# Supplementary Note: Mutational analysis of a computed minibinder against the hydrogenase maturation factor HoxW

The target was HoxW, a maturation factor for the [NiFe] hydrogenase HoxFUYH(E), from a Gammaproteobacteria bacterium. The binder was an 87-residue minibinder. Every structure and every binding effect described here was computed; none was measured.

Target sequence: MPEPLVAPEPTKPILIFAYGNPSRGDDALGPALLQRLAEKIEHSDLHTGVELLTDFQLQIEHALDMENRRQVIFVDASITPEKAFSFSLLEGEKDDSYSSHAMSPEALLNLFQQLHPDDSTEVFLLAIRGYRFDLGQPLTGQAEINLEQAVDYIYQRLLSTA

Starting design: MKKRPFLKVAKNLTPEEYEEYKKEFLEERIEAIEIRLERYEEELPEIKELLEKASPEQKEEIEKILEAQKEQIEREKEKLEKLKAER

Computed backbone of the complex, before any changes:
């Protein structure tokens, strides 16, 4: 008996890809943002236009997840923001020093742009300030505060641009 | 530091050429997963030791960390099996 054909669902126009290793202290900020954001949009119309993806680290195959998007927001932990977080347009960067381990969001964007030179997808980085990255440690108290501010920011942005 | 051949060759690839290029790096991708998987598995007993020493206030969070690690190990094993089947 042949199985019925199912049309693929259309790709959601907004991708939020938050990455980090939850076993490594404040590196959990990315995955934690996604968890809290998912709870906020679960009962709203936002969930139909926003896809949430996570992994411990970026991999080259994730360039495929960026296809057919109006907007992509990468989320990670960083020690460089002076405030709770920074939000900025991401620019592609060739990574000649890249090893076989983790891929930077700039290098992934560069690959995506080479594959799709005419694509007008807007790509952003939300970098949440973290402090401690030791194995088995929970989020620091200050990172929890920063996380809350970043979640509120992204949620309000989605409400105004979805 | 060694340059990644994929990133140097990735310029102007079609989606089909990109998929073909990923297959050419199959052994490198397998090795990268094996290295990550070994590291994550070595970390399990360390996380379990931290859980045994944890205060009652800390236990719930460390248990969540342990479960997330186990789930990631399973995901990496599934990726590894799929890649090895492509050999």
């Amino acid at each position: 008996m042949p199985e019925p054909l199912v049309a693929p669902e259309p790709t959601k126009p907004i991708l939020i890809f938050a990455y980090g290793n939850p076993s490594r202290g404040d590196d959990a900020l990315g995955p934690a943002l996604l968890q809290r954001l998912a709870e906020k949009i679960e009962h709203s119309d936002l969930h139909t236009g926003v896809e949430l993806l996570t992994d411990f680290q970026l991999q080259i195959e994730h360039a495929l997840d960026m296809e057919n998007r109006r907007q992509v927001i990468f989320v990670d932990a960083s020690i460089t923001p002076e405030k709770a977080f920074s939000f900025s347009l991401l620019e592609g960067e060739k990574d000649d020093s890249y090893s076989s381990h983790a891929m930077s969001p700039e290098a992934l964007l560069n690959l995506f742009q080479q594959l799709h030179p005419d694509d007008s997808t807007e790509v952003f980085l939300l970098a949440i300030r973290g402090y401690r990255f030791d194995l088995g440690q929970p989020l620091t108290g200050q990172a929890e505060i920063n996380l809350e501010q970043a979640v509120d920011y992204i949620y309000q942005r989605l409400l105004s641009t979805a | 530091m060694k340059k990644r051949p994929f990133l140097k060759v990735a310029k102007n690839l079609t989606p089909e050429e990109y998929e073909e290029y990923k297959k050419e790096f199959l052994e490198e991708r397998i090795e990268a997963i094996e290295i990550r998987l070994e590291r994550y598995e070595e970390e399990l007993p360390e996380i379990k030791e931290l859980l045994e020493k944890a205060s009652p206030e800390q236990k719930e969070e460390i248990e969540k960390i342990l479960e997330a690690q186990k789930e990631q190990i399973e995901r990496e094993k599934e990726k590894l099996e799929k890649l090895k089947a492509e050999r």

The starting design placed an N-terminal loop and two long helices against the target. In the loop, the binder's Phe6 lay against the target's Leu111, while Arg4 rested on Tyr98 and Ser100. Along helix 1, Tyr18 covered Leu111 and Leu115, Arg29 formed a salt bridge with Glu61, and Tyr40 sat on Phe56. Further along, Glu43 paired with Arg24, and Glu43, Glu46 and Ile47 all touched Leu135. Helix 2 faced the target's loops around Ser23 and Phe56 and the strand residue Asp55. There Ile65 and Gln69 met Ser23, Gln72 hydrogen-bonded to Asp55, and Lys79 formed a salt bridge with Asp55. The binder's Glu76 put a second negative charge close to that same aspartate. This design was the first current lead.

## 1. Tyr18Phe, Gln72Asn and Arg75Pro

The first mutant combined Tyr18Phe in helix 1 with Gln72Asn and Arg75Pro in helix 2. It was a far poorer predicted binder, and the starting design remained the current lead. Before the change, Tyr18 lay on the target's Leu111 and Leu115, Gln72 hydrogen-bonded to Asp55 and touched Phe56, and Arg75 only grazed Phe56. The mutant gave no pose that could be trusted, so its new contacts cannot be read. Proline fits poorly inside a helix, so Arg75Pro may have disturbed helix 2, but the three mutations were not separated.

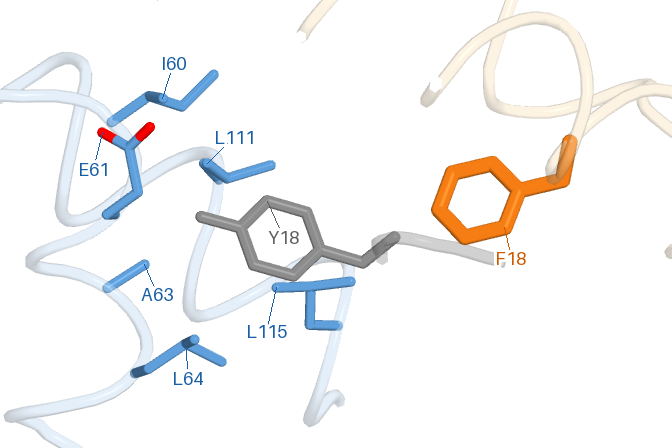
Close-up of Tyr18Phe laid onto the earlier design's pose, with the old side chain gray, the new one orange and target residues including Leu111 and Leu115 blue. Here and below, any dashes link polar atoms that lie close in one sampled model; the text goes by what most predictions agree on, which may be fewer bonds.

## 2. Phe6Met and Arg29Asn

The next mutant carried Phe6Met in the N-terminal loop and Arg29Asn in helix 1. The modelled interaction became much weaker, and the current lead was unchanged. In the lead, Phe6 sat against the target's Leu111, and Arg29 formed a salt bridge with Glu61. No reliable placement was obtained for either new side chain. Asparagine is shorter than arginine and uncharged, so it probably filled the place beside Glu61 poorly. How much Phe6Met contributed is unknown.

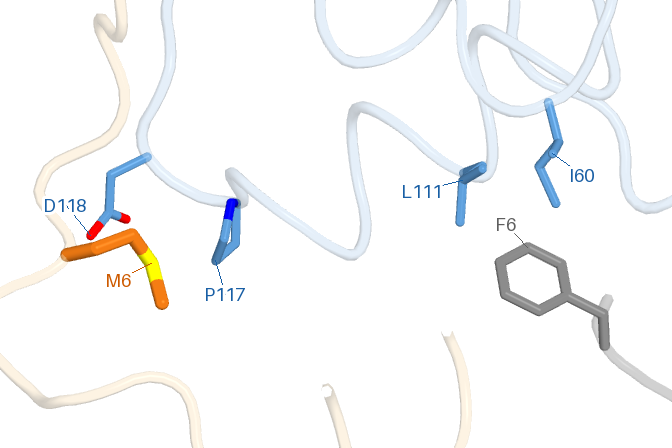
Close-up of Phe6Met laid onto the earlier design's pose, with the target's Ile60, Leu111, Pro117 and Asp118.

## 3. Arg4Gly and Gln69Arg

This mutant paired Arg4Gly in the loop with Gln69Arg in helix 2. It was expected to hurt binding badly and was not carried forward. Arg4 had rested on the target's Tyr98 and Ser100, contacts that glycine, having no side chain, could not reproduce in kind. Gln69 had hydrogen-bonded to Ser23. The model was again not confident of the mutant's pose. One possible reason is that arginine, larger than glutamine and charged, did not suit the space beside Ser23.

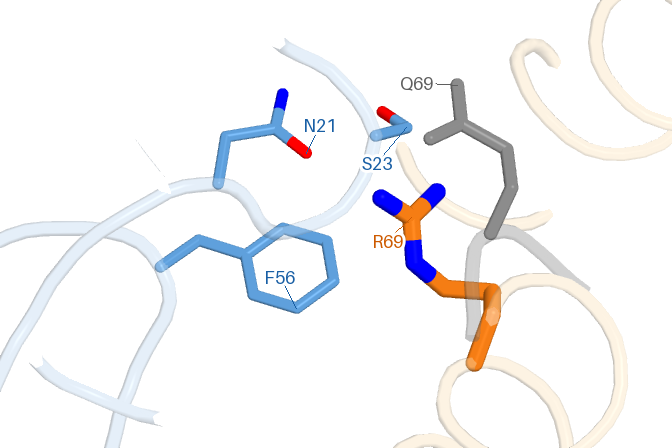
Close-up of Gln69Arg with the target's Asn21, Ser23 and Phe56.

## 4. Ile47Leu

A single mutation, Ile47Leu, was made toward the far end of helix 1. The mutant was a better predicted binder and became the current lead. Ile47 had touched the target's Leu135; Leu47 kept that contact and added one with Ser23. Elsewhere, the binder's Arg36 came to rest on Gln57, and Lys79 gained a hydrogen bond to Gln59 and a salt bridge with Glu61, while Ala68 lost its contact with Pro22. Isoleucine and leucine are equally nonpolar and alike in size, so the difference probably lies in the shape of the side chain. Because nothing else was changed, the gain belongs to this mutation.

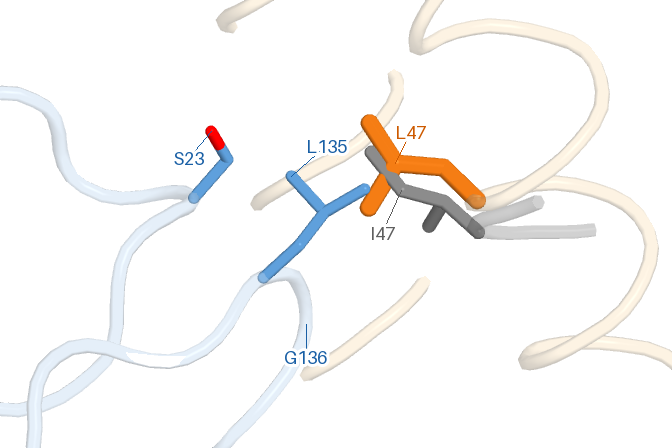
Close-up of Ile47Leu with the target's Ser23, Leu135 and Gly136.

## 5. Pro5Thr and Ala32Gly

Pro5Thr in the loop and Ala32Gly in helix 1 were introduced together. The modelled interaction grew stronger, and both mutations entered the current lead. Neither position had a steady contact with the target before or after the change. The contacts therefore do not explain the improvement, nor do they show which mutation mattered.

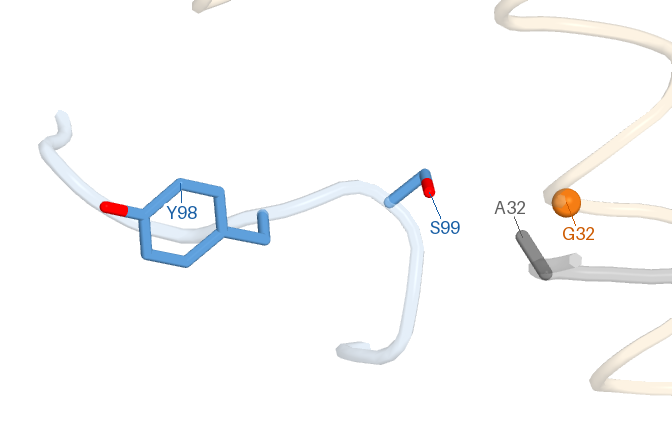
Close-up of Ala32Gly with the target's Tyr98 and Ser99.

## 6. Ile35Thr, Arg39Thr and Glu43Ser

Three helix 1 residues were replaced by small polar ones: Ile35Thr, Arg39Thr and Glu43Ser. The mutant was a poorer predicted binder, so the current lead stayed. Ile35 had lain on the target's Ser100 and Arg39 had hydrogen-bonded to Gln57; neither threonine kept a steady contact. Glu43 had paired with Arg24 and rested on Leu135, whereas Ser43 only brushed Leu135. The loss of the negative charge facing Arg24 is a likely contributor, though all three positions lost contact at once.

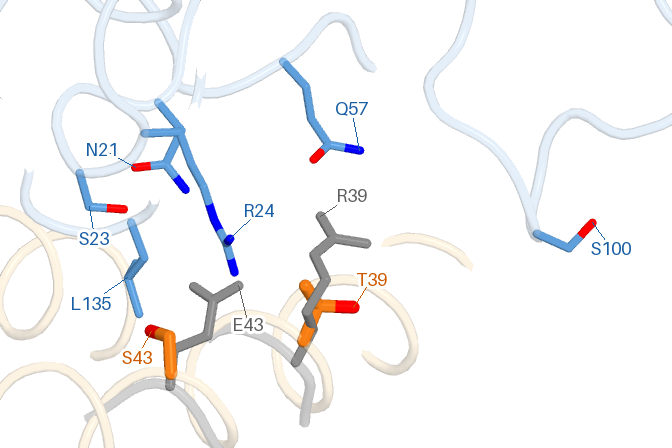
Close-up of Glu43Ser and Arg39Thr, with target residues including Arg24, Gln57 and Leu135.

## 7. Leu47Trp, Gln69Asp and Lys79Tyr

This mutant combined Leu47Trp in helix 1 with Gln69Asp and Lys79Tyr in helix 2. It was predicted to bind far less well, and the current lead was retained. Leu47 had touched the target's Ser23 and Leu135, and Gln69 had lightly met Asn21, Ser23 and Phe56. Lys79 had formed salt bridges with Asp55 and Glu61 and a hydrogen bond to Gln59. The mutant's own contacts could not be determined with confidence. Tyrosine lacks the positive charge that lysine offered to the two acidic residues, which may explain part of the loss.

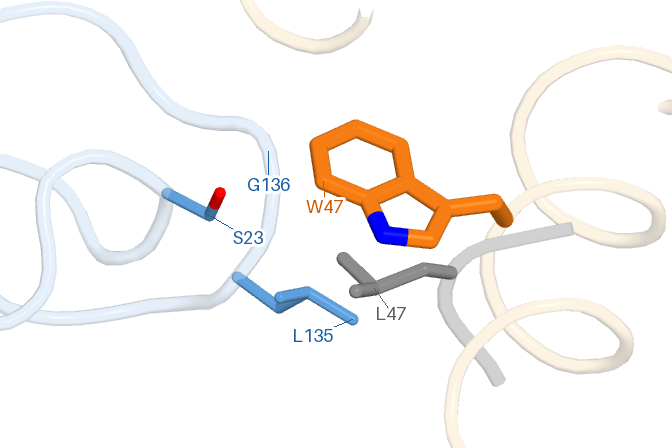
Close-up of Leu47Trp with the target's Ser23, Leu135 and Gly136.

## 8. Arg4Leu, Ile35Val and Glu76Gly

The mutations here were Arg4Leu in the loop, Ile35Val in helix 1 and Glu76Gly in helix 2. Together they were expected to hurt binding, and none was kept. Arg4 had made only a light contact with the target's Asp95, and Leu4 made none that was steady. Ile35 had rested on Ser100, while Val35 just touched His101. Glu76 had hydrogen-bonded to Gln59 despite its like charge near Asp55; Gly76 had no steady contact. The binder also shifted on the target. Tyr40 and Glu43 gained contacts with Asn21, and Glu43 also with Ser23, but the hydrogen bonds from Arg36 and Lys79 to Gln59 and from Gln72 to Asp55 were lost. Glycine's lack of a side chain at position 76 may have contributed.

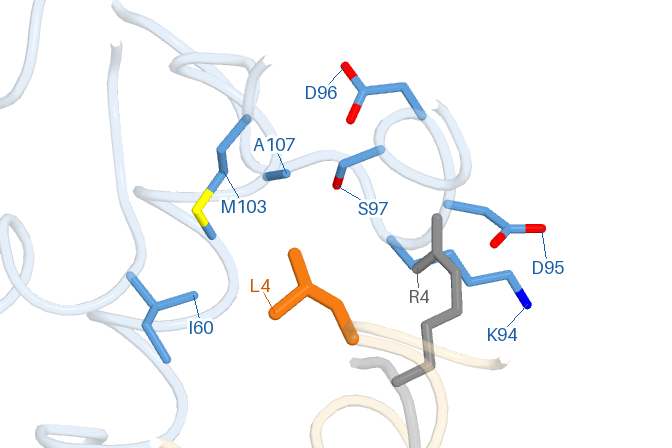
Close-up of Arg4Leu, with target residues including Ile60, Asp95 and Met103.

## 9. Glu43Asp, Ile65Tyr and Arg75Lys

Glu43Asp in helix 1 was combined with Ile65Tyr and Arg75Lys in helix 2. This mutant was a better predicted binder and became the current lead. Asp43 preserved both the salt bridge with the target's Arg24 and the contact with Leu135. Ile65 had touched Ser23 and Gly136; Tyr65 kept both, reached Gln137 as well, and made a hydrogen bond to Ser23 through its own backbone. Lys75 formed a salt bridge with Asp55, where Arg75 had merely grazed Phe56. The larger tyrosine side chain may have helped by covering more of the loop, but the credit is shared among the three mutations.

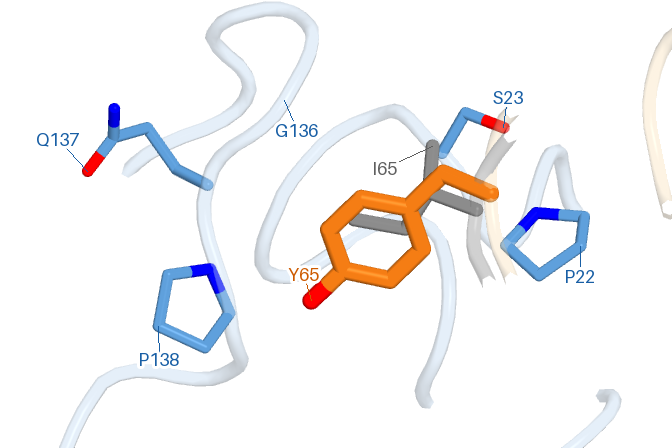
Close-up of Ile65Tyr, with target residues including Ser23, Gly136 and Gln137.

## 10. Arg39Lys, Glu61Asp and Gln72Glu

This mutant carried Arg39Lys in helix 1, and Glu61Asp and Gln72Glu in helix 2; the Glu61 changed here was the binder's, not the target's. The modelled interaction weakened, and the current lead was kept. Position 39 had no steady contact before or after, and the binder's residue 61 grazed the target's Pro138 in both forms. Gln72 had hydrogen-bonded to Asp55 and touched Phe56. Glu72 still touched Phe56 but placed a negative charge near Asp55, and the pose shifted. Repulsion between those like charges is a plausible reason for the decline.

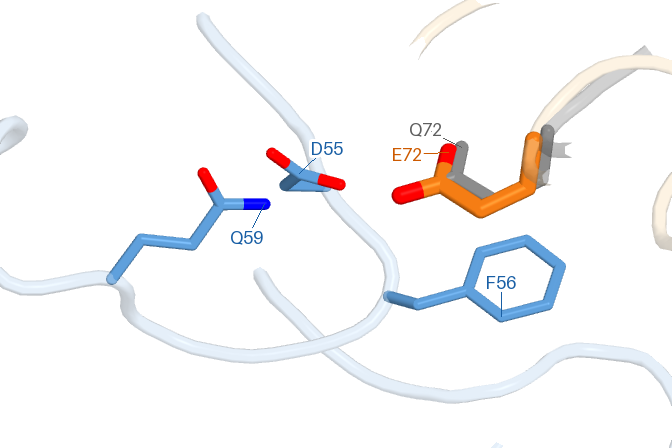
Close-up of Gln72Glu with the target's Asp55, Phe56 and Gln59.

## 11. Arg29Phe, Asp43Asn and Lys75Arg

Arg29Phe and Asp43Asn in helix 1 were joined by Lys75Arg in helix 2, the last restoring the starting residue. The mutant was a much poorer predicted binder and was set aside. In the lead, Arg29 lay along the target's Glu61 and formed a salt bridge with it, Asp43 paired with Arg24 and touched Leu135, and Lys75 paired with Asp55. The mutant's pose was too uncertain to show what replaced these contacts. Asparagine has no charge to offer Arg24, so Asp43Asn may have been costly, but its effect was not isolated.

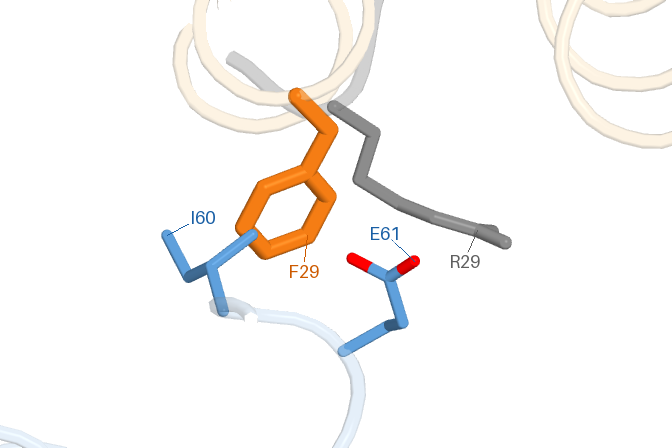
Close-up of Arg29Phe laid onto the earlier design's pose, with the target's Ile60 and Glu61.

## 12. Glu28Ile, Arg39Trp and Glu76Tyr

The mutations were Glu28Ile and Arg39Trp in helix 1 and Glu76Tyr in helix 2. Predicted binding was essentially unchanged, and the current lead was not replaced. Ile28 settled on the target's Ile60, which Glu28 had only grazed, and Trp39 gained contacts with Gln57 and His101. Tyr76 hydrogen-bonded to Asp55 and Gln59 and lay against both. Lys11 also gained a salt bridge with Asp118. Against this, Arg36 lost its contacts with Gln57 and Gln59, though it now hydrogen-bonded to the backbone of Leu58, and Lys75 lost its salt bridge with Asp55. The gains and losses may have offset each other.

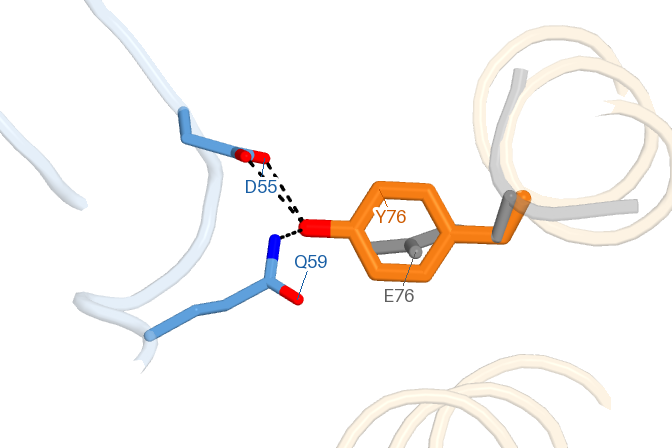
Close-up of Glu76Tyr with the target's Asp55 and Gln59.

## 13. Tyr21Phe, Arg29Met and Glu76Tyr

Glu76Tyr appeared again, now with Tyr21Phe and Arg29Met in helix 1. The mutant was expected to bind better and became the current lead. Phe21 kept Tyr21's contact with the target's Leu115. Met29 gave up the salt bridge with Glu61 but lay against both Ile60 and Glu61. Tyr76 hydrogen-bonded to Asp55 and rested on it. The pose shifted: Lys11 paired with Asp118, and Glu28 and Glu31 both met Ser100, while Arg36 lost a hydrogen bond to Gln59, Gln69 one to Ser23, and Lys75 its salt bridge with Asp55. Removing the like charge beside Asp55 may have helped, but Glu76Tyr had also featured in a mutant that merely matched its lead, so it cannot take the credit alone.

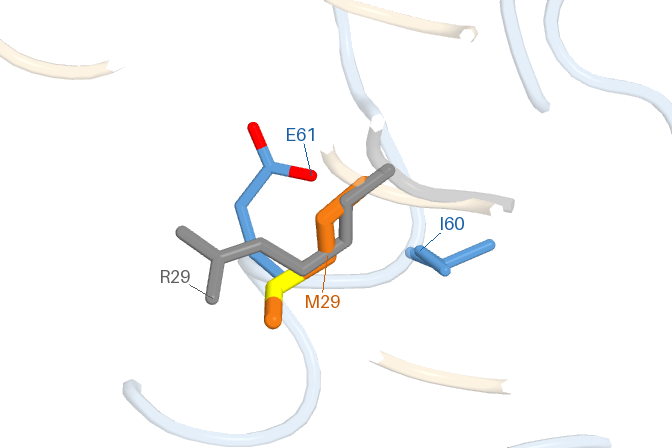
Close-up of Arg29Met with the target's Ile60 and Glu61.

## 14. Phe6His and Phe21Asp

Phe6His in the loop and Phe21Asp in helix 1 each replaced an aromatic ring that touched the target. The result was a poorer predicted binder, and the current lead stood. Phe6 had lain on Tyr98 and Leu111, whereas His6 only skimmed Lys94, Asp95 and Asp96. Phe21 had covered Leu115; Asp21 had no steady contact. Lys75 regained its salt bridge with Asp55, but Glu28 and Glu31 lost Ser100. A charged aspartate is a poor match for nonpolar Leu115, which probably counted against this mutant.

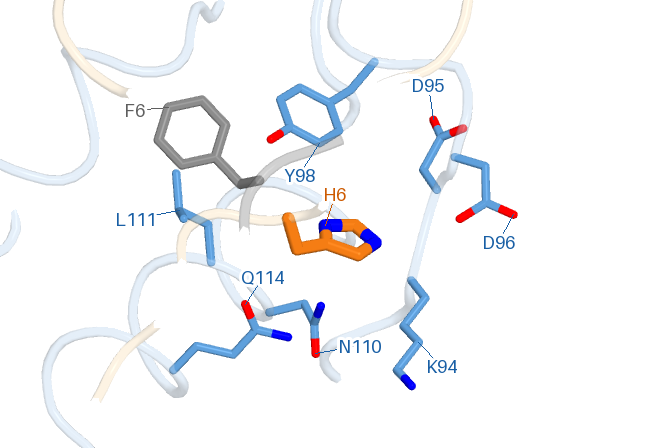
Close-up of Phe6His, with target residues including Asp95, Tyr98 and Leu111.

## 15. Lys2Pro, Arg4Leu and Ile33Thr

Lys2Pro and Arg4Leu in the loop were combined with Ile33Thr in helix 1. The mutant was on a par with the current lead in predicted binding and did not displace it. None of the three original residues had a steady contact. Pro2 made none either, Leu4 lightly touched the target's Ile60 and Leu111, and Thr33 grazed Gln59 and Glu61. Arg36 exchanged its salt bridge with Glu61 for hydrogen bonds to the backbones of Leu58 and Ser100, while Arg39 and Tyr40 lost contacts with Gln57. This exchange of contacts is consistent with little net change.

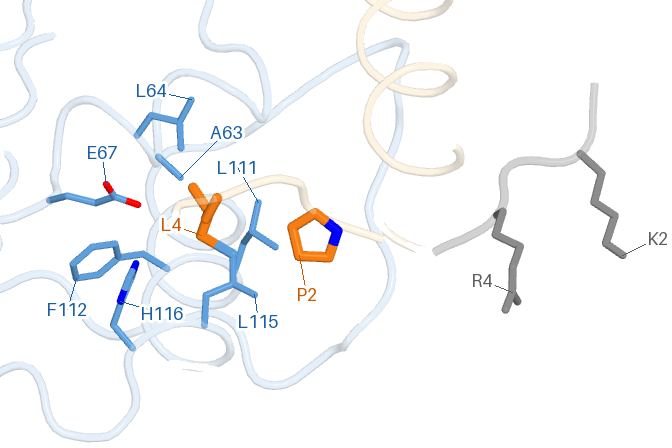
Close-up of Arg4Leu and Lys2Pro with the old binder laid onto the new pose, and target residues including Leu64, Leu111 and Leu115.

## 16. Thr5Met, Leu47Ile and Gln69His

The last mutant carried Thr5Met in the loop, Leu47Ile in helix 1, which restored the starting residue, and Gln69His in helix 2. The modelled interaction became far weaker, and the current lead was retained. Position 5 had no steady contact in either form. Leu47 had rested on the target's Leu135, but Ile47 only grazed it and Ser23. His69 hydrogen-bonded to Ser23 and kept its contact with Phe56, so its local contacts do not account for the loss. Lys11, Glu28 and Met29 also lost contacts with Asp118, Ser100 and Ile60, respectively. The weaker fit of isoleucine may have contributed, in line with the earlier gain from Ile47Leu alone.

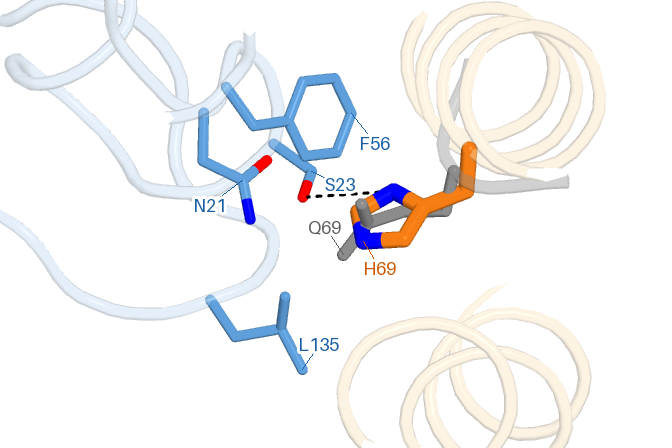
Close-up of Gln69His with the target's Asn21, Ser23, Phe56 and Leu135.

## Final design and what this target wants

The best design overall was the mutant from section 13, which carried Pro5Thr, Tyr21Phe, Arg29Met, Ala32Gly, Glu43Asp, Ile47Leu, Ile65Tyr, Arg75Lys and Glu76Tyr relative to the start. It was a far better predicted binder than the starting design, and its modelled interface was confident.

Final design: MKKRTFLKVAKNLTPEEYEEFKKEFLEEMIEGIEIRLERYEEDLPELKELLEKASPEQKEEIEKYLEAQKEQIEKYKEKLEKLKAER

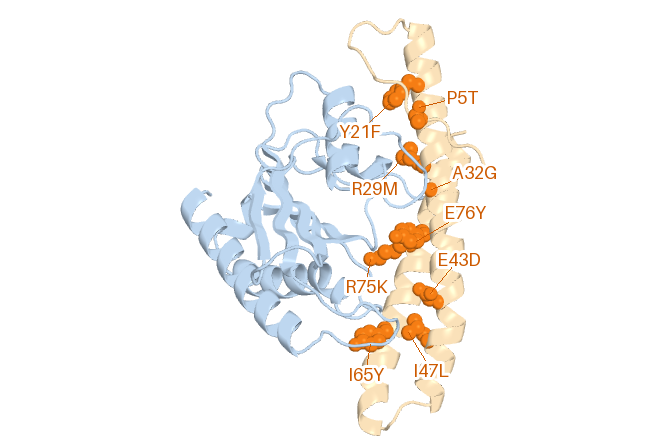
The whole final complex, with the target pale blue, the binder pale orange and the side chains that differ from the start shown as orange spheres.

The predictions favored nonpolar side chains against the target's Ile60, Leu111, Leu115 and Leu135. Phenylalanine served at positions 6 and 21, and methionine at 29, where arginine had also worked but asparagine and phenylalanine appeared in much weaker mutants. Leucine at 47 is the best-supported choice, since it was tested alone. At 35, isoleucine on Ser100 was kept, while threonine and valine came in poorer combinations.

Charge mattered too. Position 43 favored an acid facing Arg24: glutamate and aspartate both kept the salt bridge, and mutants with serine or asparagine there fared worse. Around Asp55, the predictions favored neutral or positive groups, with glutamine at 72, tyrosine at 76 and lysine at 79; added negative charge is best avoided. Tyrosine at 65 suited the Ser23 and Gly136 loops, although it arrived with other mutations. Glutamine at 69 outlasted arginine, aspartate and histidine, each tested only in combination.

Some questions remain open. Positions 5 and 32 improved the prediction without touching the target, position 4 gave no clear preference, and lysine at 75 did not keep its salt bridge in the final design. Proline within helix 2 is best avoided on general grounds.